# Shaping a nanobody against a Deinococcus DUF6756 protein

A lone arginine supplies the only positive charge at this site on a DUF6756 family protein from Deinococcus. Around it lie alanine-rich helices, neighbouring loops and a few acidic side chains.

Target sequence: MRAEVQAALREAGLPPGALVPVRVTRYRAVLDRVRDTFTTGSRWTGHQRPLWTARKGHLVSAQVADGPSTVALLIPGPDAVWLLLEDWAGTKAEGRHWVFEGEARAAAAVLGQLFHVEYAVVARDCSWLLCENHHGVMTAVGDVMKERFQALLAQSVAGLAAPPQGGRVS

Starting nanobody: EVQLVESGGGLVQAGGSLGLSCSASGLLVEVRPMGWYRQAPGKQREFVARITVGGGTKYADTVKGRFTISRDNAKNTVYLQMNSLKPEDTAVYYCSSPRGRGENYWGQGTLVTVSS

Modelled complex:
Amino acid sequence: MRAEVQAALREAGLPPGALVPVRVTRYRAVLDRVRDTFTTGSRWTGHQRPLWTARKGHLVSAQVADGPSTVALLIPGPDAVWLLLEDWAGTKAEGRHWVFEGEARAAAAVLGQLFHVEYAVVARDCSWLLCENHHGVMTAVGDVMKERFQALLAQSVAGLAAPPQGGRVS
Amino acid sequence: EVQLVESGGGLVQAGGSLGLSCSASGLLVEVRPMGWYRQAPGKQREFVARITVGGGTKYADTVKGRFTISRDNAKNTVYLQMNSLKPEDTAVYYCSSPRGRGENYWGQGTLVTVSS
Repeated sequence: MRAEVQAALREAGLPPGALVPVRVTRYRAVLDRVRDTFTTGSRWTGHQRPLWTARKGHLVSAQVADGPSTVALLIPGPDAVWLLLEDWAGTKAEGRHWVFEGEARAAAAVLGQLFHVEYAVVARDCSWLLCENHHGVMTAVGDVMKERFQALLAQSVAGLAAPPQGGRVS
Repeated sequence: EVQLVESGGGLVQAGGSLGLSCSASGLLVEVRPMGWYRQAPGKQREFVARITVGGGTKYADTVKGRFTISRDNAKNTVYLQMNSLKPEDTAVYYCSSPRGRGENYWGQGTLVTVSS
């Protein structure tokens, strides 16, 4: 997975430091925090469910035209995030996920170069999560991100091309 | 849905110049690699040019020094400036972006005809 992300950074024309793997001593704590915050599961078992389906409270799911573009639109600033990628070749009993950290725009650009089926983008304070399944269904969790996703869907009926023109109230 | 719409094709004399545009919707050109491909009658589609998210460019050997790919992120548009055109540049030109699993998003194409 690290080699694939480095290749994606090169193909995106980004420096190798734009996304960095979370240290081995920390990645378990990050995954556990994400699982405990957004799911009701106690372990990472099974492999045909959406990567980060929340079971606590409301979520918003919708088909999106392009996941990486949607991530960039929902997080327009230099927000620091965790990028969780599913490790299809992994042998780790508790996690088939790799955890990277960087800015949301770098994560979106790398996702545009990776041909992975499923991923999650998570706020560093765990206030929100975005994930996309291999059918293009994006799920937003956390009140702020749910509101942003709902607003984007309402404004951009024709797709992800641009922010709303004048005269639209959000 | 992602839509890529090419424009600017037409008839041009050999040695002339032509600028192509690709307007994207449903996809942000600033977070996706963007490219141009072309298909001459009776031939396979071939690579012409690509621009990466970081702005790096790559060209087919047959067009290097004559063609320039660029983009305008604010307009969500990619351009192909074609100079010193030759009859062998006659083709339908397609805007493209990788989608995954060997697939691409494709435009409908714009015809460029270079007459001698």

Nothing here is measured in a laboratory: the structures are predicted, and each outcome is a computed judgement of the interface. Numbering runs sequentially along each chain, without an antibody scheme.

At the start, the binder's first recognition loop, CDR1, places Leu28 and Val31 against target Ser69, while its Glu30 and Arg32 form salt bridges with target Arg105 and Asp66, respectively. CDR2 meets target Ala12, and CDR3 reaches target Asp66 and Phe115. Each design is built from and compared with the baseline, the best design so far, and its changes carry forward only if it improves on that baseline.

## Design 1: V31I

What does one extra carbon do at position 31 in CDR1?

Result: The design is predicted to bind more tightly and becomes the baseline. Binder Val31 rests against target Ser69 and Ala72, whereas Ile31 rests against Pro68 and Ser69. The longer branch probably fits this helical surface better, even though binder Gly54 loses its backbone hydrogen bond to target Ala12.

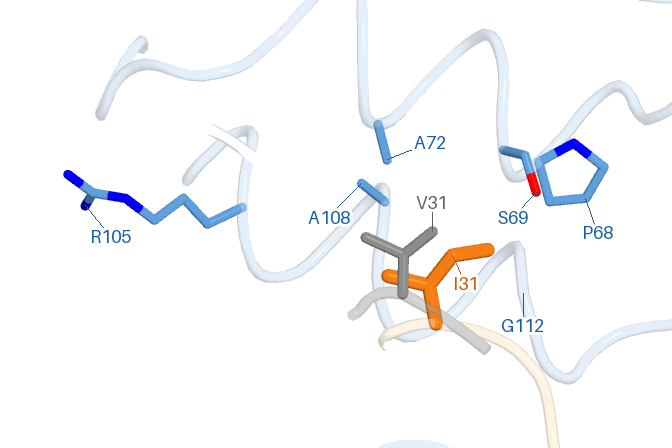
V31I, with the old side chain gray, the new one orange and target residues, including Pro68, Ser69 and Ala72, blue. Throughout, dashed lines are the polar contacts of just the one model drawn; only those that persist from model to model count as bonds in the text.

## Design 2: I31L+V53I+Y105L

What if each recognition loop trades one hydrophobic side chain for another?

Result: Predicted binding is far worse. In the baseline, binder Ile31 contacts target Pro68 and Ser69, binder Val53 contacts target Ala12 and Gln113, and binder Tyr105 only grazes the surface. The variant cannot be placed reliably, so its contacts cannot tell us which change is responsible.

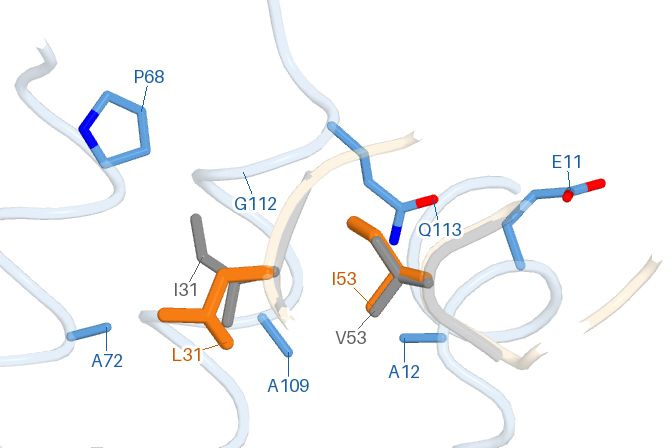
I31L and V53I laid onto the earlier pose, near target Ala12, Pro68 and Gln113.

## Design 3: L27Q+L28A+G54I

How does the binder respond when CDR1 gives up two leucines and CDR2 gains an isoleucine?

Result: It is predicted to bind much more weakly, and no dependable arrangement emerges. Baseline Leu27 is peripheral, Leu28 leans on target Ser69 and Leu73, and binder Gly54 bonds to the backbone of target Glu11. Isoleucine may resist a backbone shape that glycine allows, but that change is not isolated.

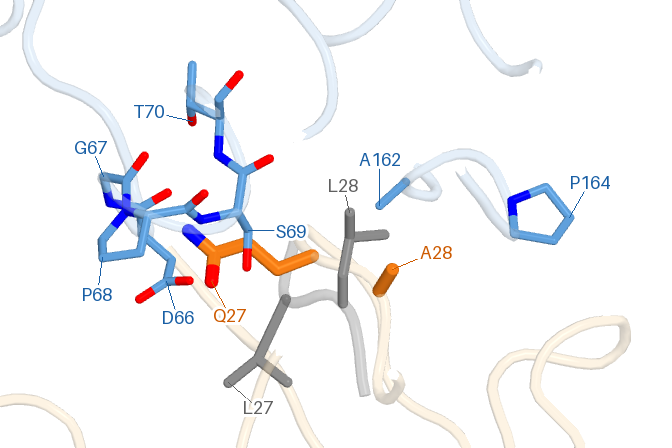
L27Q and L28A laid onto the earlier pose, near target Asp66, Pro68 and Ser69.

## Design 4: G26A+T52Y

What follows from adding a methyl group in CDR1 and an aromatic ring in CDR2?

Result: This design is predicted to bind far more tightly, and both changes enter the baseline. Where binder Thr52 only brushes target Glu11, Tyr52 lies across Glu11, Ala12 and Gly13. Small target residues plausibly let a flat ring come close. Binder Ala26 makes only light contacts, though the credit cannot be divided.

The binder also shifts. Its Ile31 moves from target Ser69 to Ala108, and its Pro33 meets target Ala12 and Gln113, while its Val53 leaves Gln113 and its Arg32 loses the salt bridge to target Asp66.

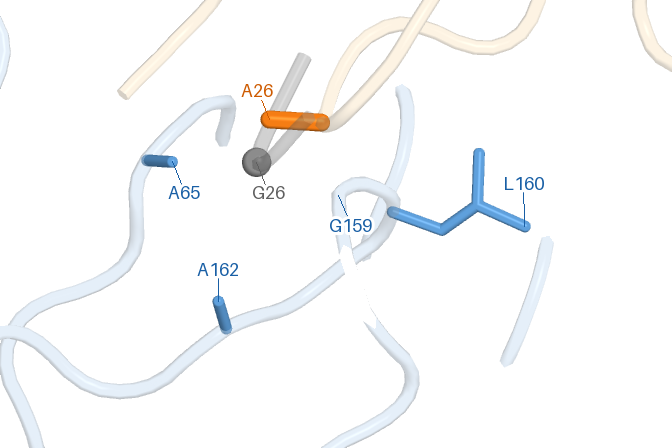
G26A beside target Ala65, Gly159 and Leu160.

## Design 5: R32Y+K58D+P98E

What happens when all three loops become more negative?

Result: The trio is predicted to bind better and is carried into the baseline. Binder Arg32 contacts target Gly112 and bonds to its backbone; Tyr32 stays against Gly112 but also packs against and hydrogen-bonds to target Asp66. Re-engaging that aspartate may help, although no change is tested alone. Binder position 58 makes no lasting contact, and Glu98 keeps proline's backbone bond to target Gln113.

Elsewhere, binder Leu28, Ile31 and Val53 gain contact with target Ala72, Ser69 and Ala109, respectively, while binder Arg50 loses a salt bridge to target Glu11.

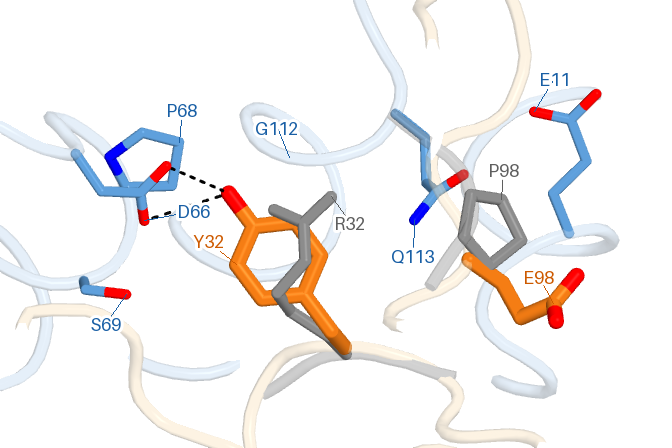
R32Y and P98E with target Asp66, Gly112 and Gln113.

## Design 6: A26E

Does an acidic side chain at the edge of CDR1 matter?

Result: Predicted binding is about the same, so the baseline keeps Ala26. Glutamate settles against target Ala65, which alanine only skims, but binder Ile31 loses contact with target Ser69. The two effects may offset each other.

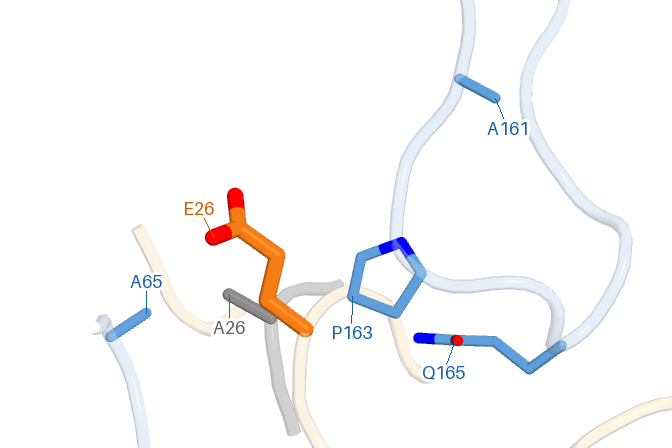
A26E near target Ala65, Ala161 and Pro163.

## Design 7: L28A

What does trimming CDR1's Leu28 do on its own?

Result: The design is predicted to bind about as well, and leucine stays. The pose shifts and alanine gives up target Ala72 and Leu73, yet its backbone hydrogen bond and packing with target Ser69 survive. Leucine's bulk therefore seems dispensable in this baseline.

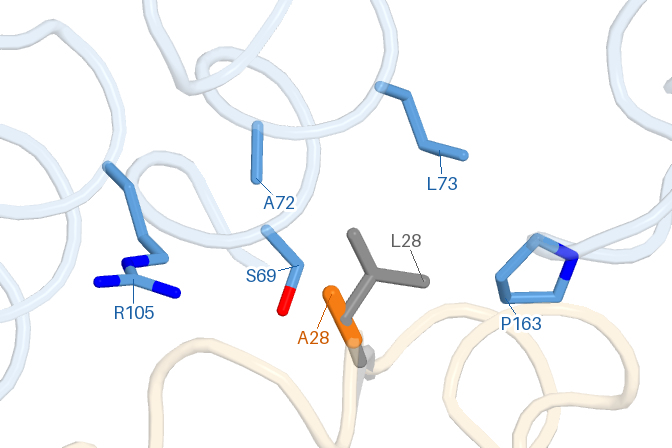
L28A facing target Ser69, Ala72 and Leu73.

## Design 8: Y32S+R99K

What if CDR1 carries its hydroxyl on serine, and CDR3 its charge on lysine?

Result: Much weaker binding is predicted, with no trustworthy placement. Serine is probably too short to span target Asp66 and Gly112 as binder Tyr32 does. Binder Arg99 has only glancing contact with target Gly112 and Gln113, but its replacement may also contribute.

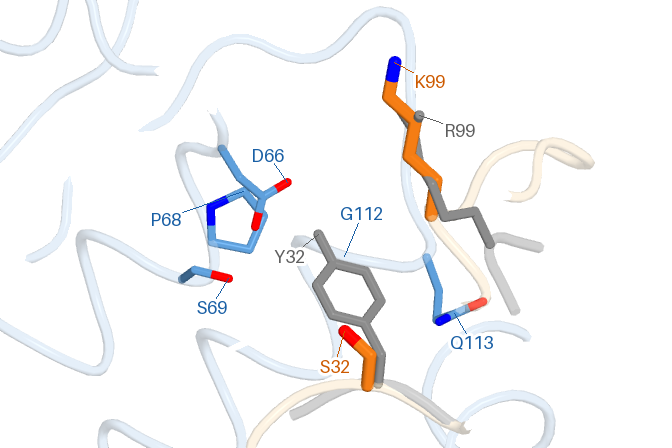
Y32S and R99K laid onto the earlier pose, near target Asp66, Gly112 and Gln113.

## Design 9: E30D+Y52F+E98K

How do a shorter acid, a ring without its hydroxyl and a CDR3 charge reversal add up?

Result: They leave predicted binding essentially unchanged, and the baseline stands. Binder Asp30 still pairs with target Arg105, and binder Phe52 still covers target Ala12 and Gly13. Binder Lys98 keeps its backbone bond and adds a salt bridge to target Glu11, perhaps balanced by CDR1 losing some packing on target Ala72 and Ala108.

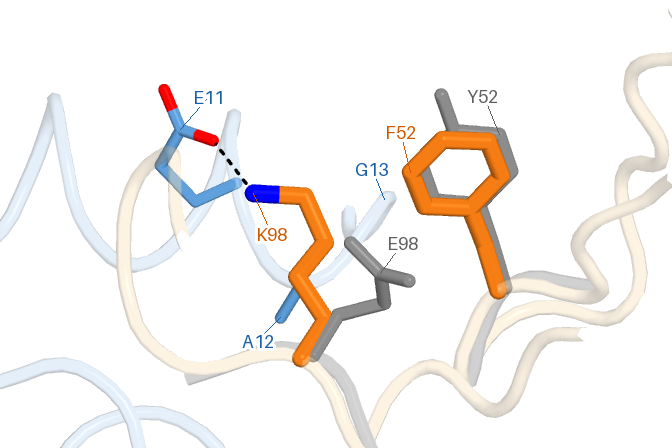
Y52F and E98K beside target Glu11, Ala12 and Gly13.

## Design 10: Y52F+Y105I

What comes of replacing a tyrosine in both CDR2 and CDR3?

Result: The variant is predicted to bind about as tightly and is not adopted. Binder Phe52 again covers target Ala12 and Gly13, suggesting that the ring matters more than the hydroxyl. Binder position 105 loses its faint contacts. In the shifted pose, binder Arg99 pairs with target Asp66 and binder Glu103 meets target Phe115, without net benefit.

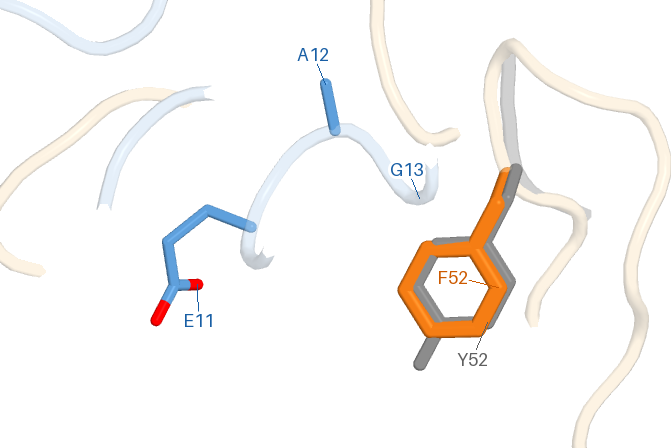
Y52F against target Glu11, Ala12 and Gly13.

## Design 11: E30R+P33R+G100A

What do two arginines in CDR1 and an alanine in CDR3 bring?

Result: The design is predicted to bind far worse. Binder Arg30 loses glutamate's salt bridge to target Arg105 and may be repelled by it. Binder Arg33 exchanges proline's packing on target Ala12 for a bridge to Glu11, and binder Tyr52 also loses Ala12. New contacts from binder Ala100 to target Gly112 and Leu114 apparently cannot compensate.

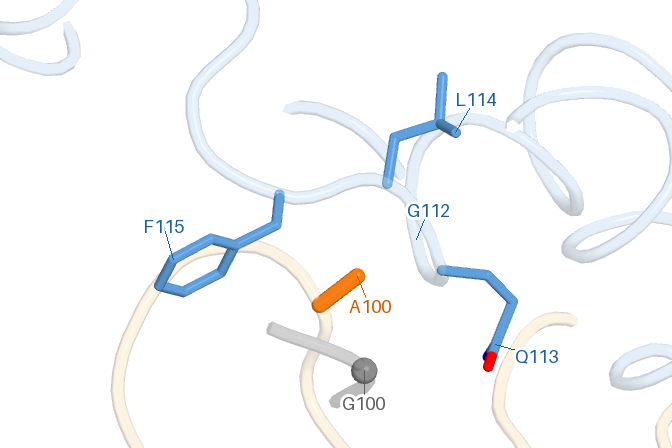
G100A near target Gly112, Gln113 and Leu114, with the old binder laid onto the new pose.

## Design 12: E30Y+V53M

How does the site receive a ring at binder position 30 and a longer chain at 53?

Result: The prediction is for weaker binding. Binder Tyr30 lies against target Arg105 but cannot form glutamate's salt bridge. As the pose shifts, binder Met53 keeps the backbone bond to target Ala12 but trades packing there for Arg105. The missing charge pair is a plausible cause, though methionine may share the blame.

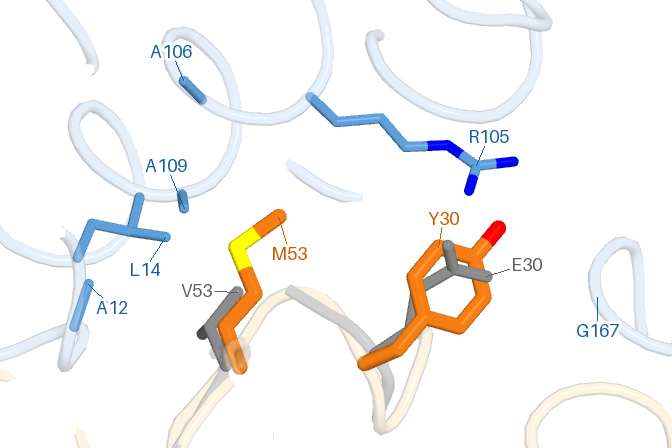
E30Y and V53M with target Ala12, Leu14, Arg105 and Ala109.

## Design 13: Y32W+P33M

What if two neighbours in CDR1 both grow?

Result: This pair is predicted to bind much more weakly. Binder Trp32 retains tyrosine's contacts with target Asp66 and Gly112 and adds a hydrogen bond to Ser69. Binder Met33 loses proline's packing on target Ala12. The contacts hardly explain so large a drop; losing proline's rigidity may matter.

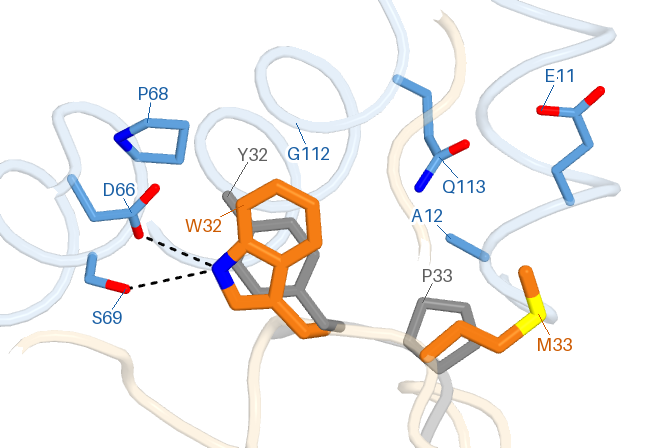
Y32W and P33M near target Ala12, Asp66, Ser69 and Gly112.

## Design 14: L28R+Y32I+V53I

What is the effect of an arginine in CDR1 plus isoleucines in CDR1 and CDR2?

Result: Far worse binding is predicted, and the binder's position is uncertain. Its Ile32 lacks the hydroxyl that tyrosine offers target Asp66. Its Ile53 might crowd target Ala12, Leu14 and Ala109, where valine fits, but neither explanation can be checked against reliable contacts.

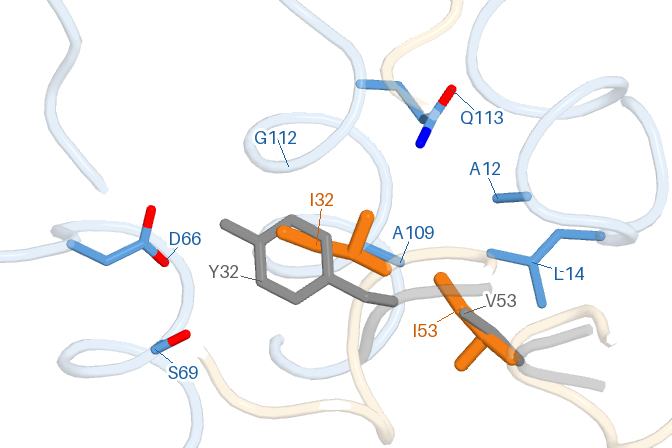
Y32I and V53I with target Ala12, Leu14, Asp66 and Ala109.

## Design 15: L27Y+I31L

What happens when CDR1 gains a ring at 27 and moves a branch at 31?

Result: The design is predicted to bind worse. Binder Tyr27 reaches target Asp66, whereas leucine only grazes Ser69. However, the pose shifts, binder Leu31 loses isoleucine's contacts with target Pro68 and Ala109, and binder Pro33 leaves target Ala12. Since leucine and isoleucine are the same size, shape may be what counts at 31.

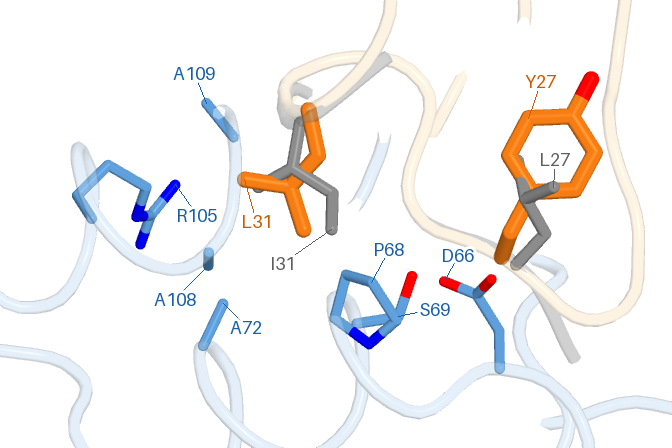
L27Y and I31L among target Asp66, Pro68, Ala72 and Ala109.

## Design 16: L28K+Y52R

How do positive charges in CDR1 and CDR2 fare?

Result: Together they are predicted to bind far more weakly. Binder Lys28 preserves leucine's contacts except with target Ala72. Binder Arg52 touches target Gly13 but loses Ala12, consistent with a flexible, charged chain covering this patch less well than an aromatic ring.

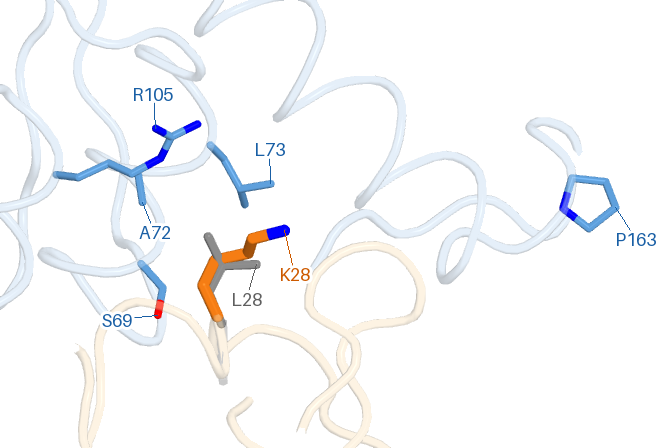
L28K near target Ser69, Ala72, Leu73 and Arg105.

## Design 17: L28I+Y32L+G102S

What do two aliphatic replacements in CDR1 and a serine in CDR3 produce?

Result: Predicted binding is much worse. Binder Ile28 loses the backbone bond to target Ser69 along with leucine's packing, and binder Leu32 keeps target Gly112 but loses Asp66. Binder Ser102 remains peripheral. A looser CDR1 probably outweighs the new hydrogen bond from binder Tyr105 to target Asp66.

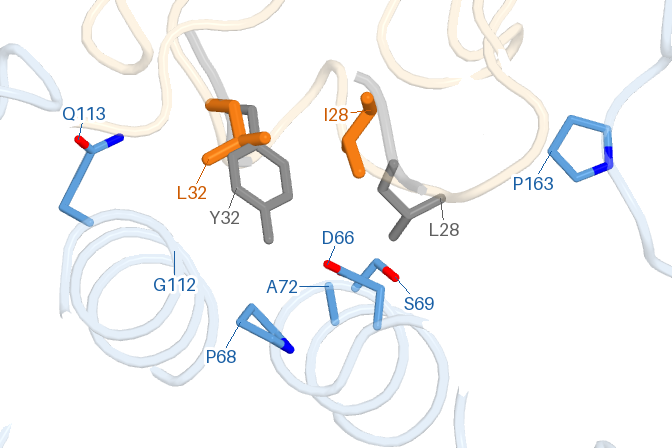
L28I and Y32L beside target Asp66, Ser69 and Gly112.

## The overall best design

Design 5 is the best, carrying G26A+V31I+R32Y+T52Y+K58D+P98E. It is predicted to bind far more tightly than the starting nanobody, and its interface is modelled with confidence.

Final sequence: EVQLVESGGGLVQAGGSLGLSCSASALLVEIYPMGWYRQAPGKQREFVARIYVGGGTDYADTVKGRFTISRDNAKNTVYLQMNSLKPEDTAVYYCSSERGRGENYWGQGTLVTVSS

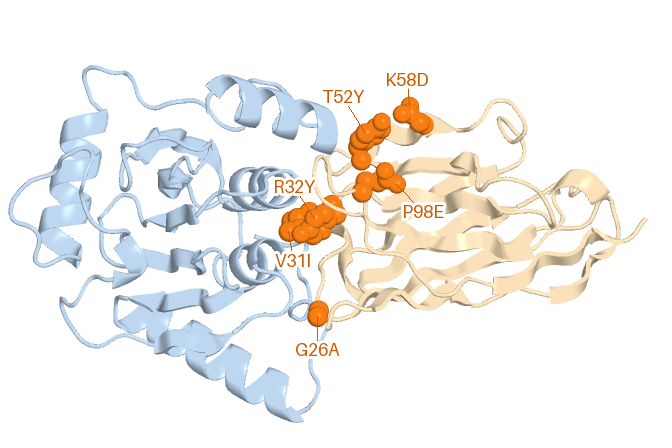
The whole final complex, with the target pale blue, the binder pale orange and side chains that differ from the start as orange spheres.

## What does this target want from a binder?

In CDR1, the predictions favor an acid at 30 for target Arg105, isoleucine at 31 against the alanine-rich helices, tyrosine at 32 spanning target Asp66 and Gly112, and proline at 33 against target Ala12. In CDR2, they favor tyrosine or phenylalanine at 52 over target Ala12 and Gly13, beside a compact valine at 53.

Binder positions 28 and 98 hydrogen-bond through their backbones and allow some variety: leucine or alanine at 28, glutamate or lysine at 98. Binder Gly100 also bonds to target Gln113, and binder Arg101, never varied, pairs with target Glu4 and rests on Phe115.

The predictions argue against removing the binder's acid at 30, using leucine at 31, replacing Tyr32 or Pro33, enlarging Val53, or putting positive charges at 28 and 52. These warnings all come from combined changes, so each is an inference. Across the designs, an extra salt bridge or hydrogen bond is no assurance of tighter predicted binding, while close packing against the target's small residues appears the better guide.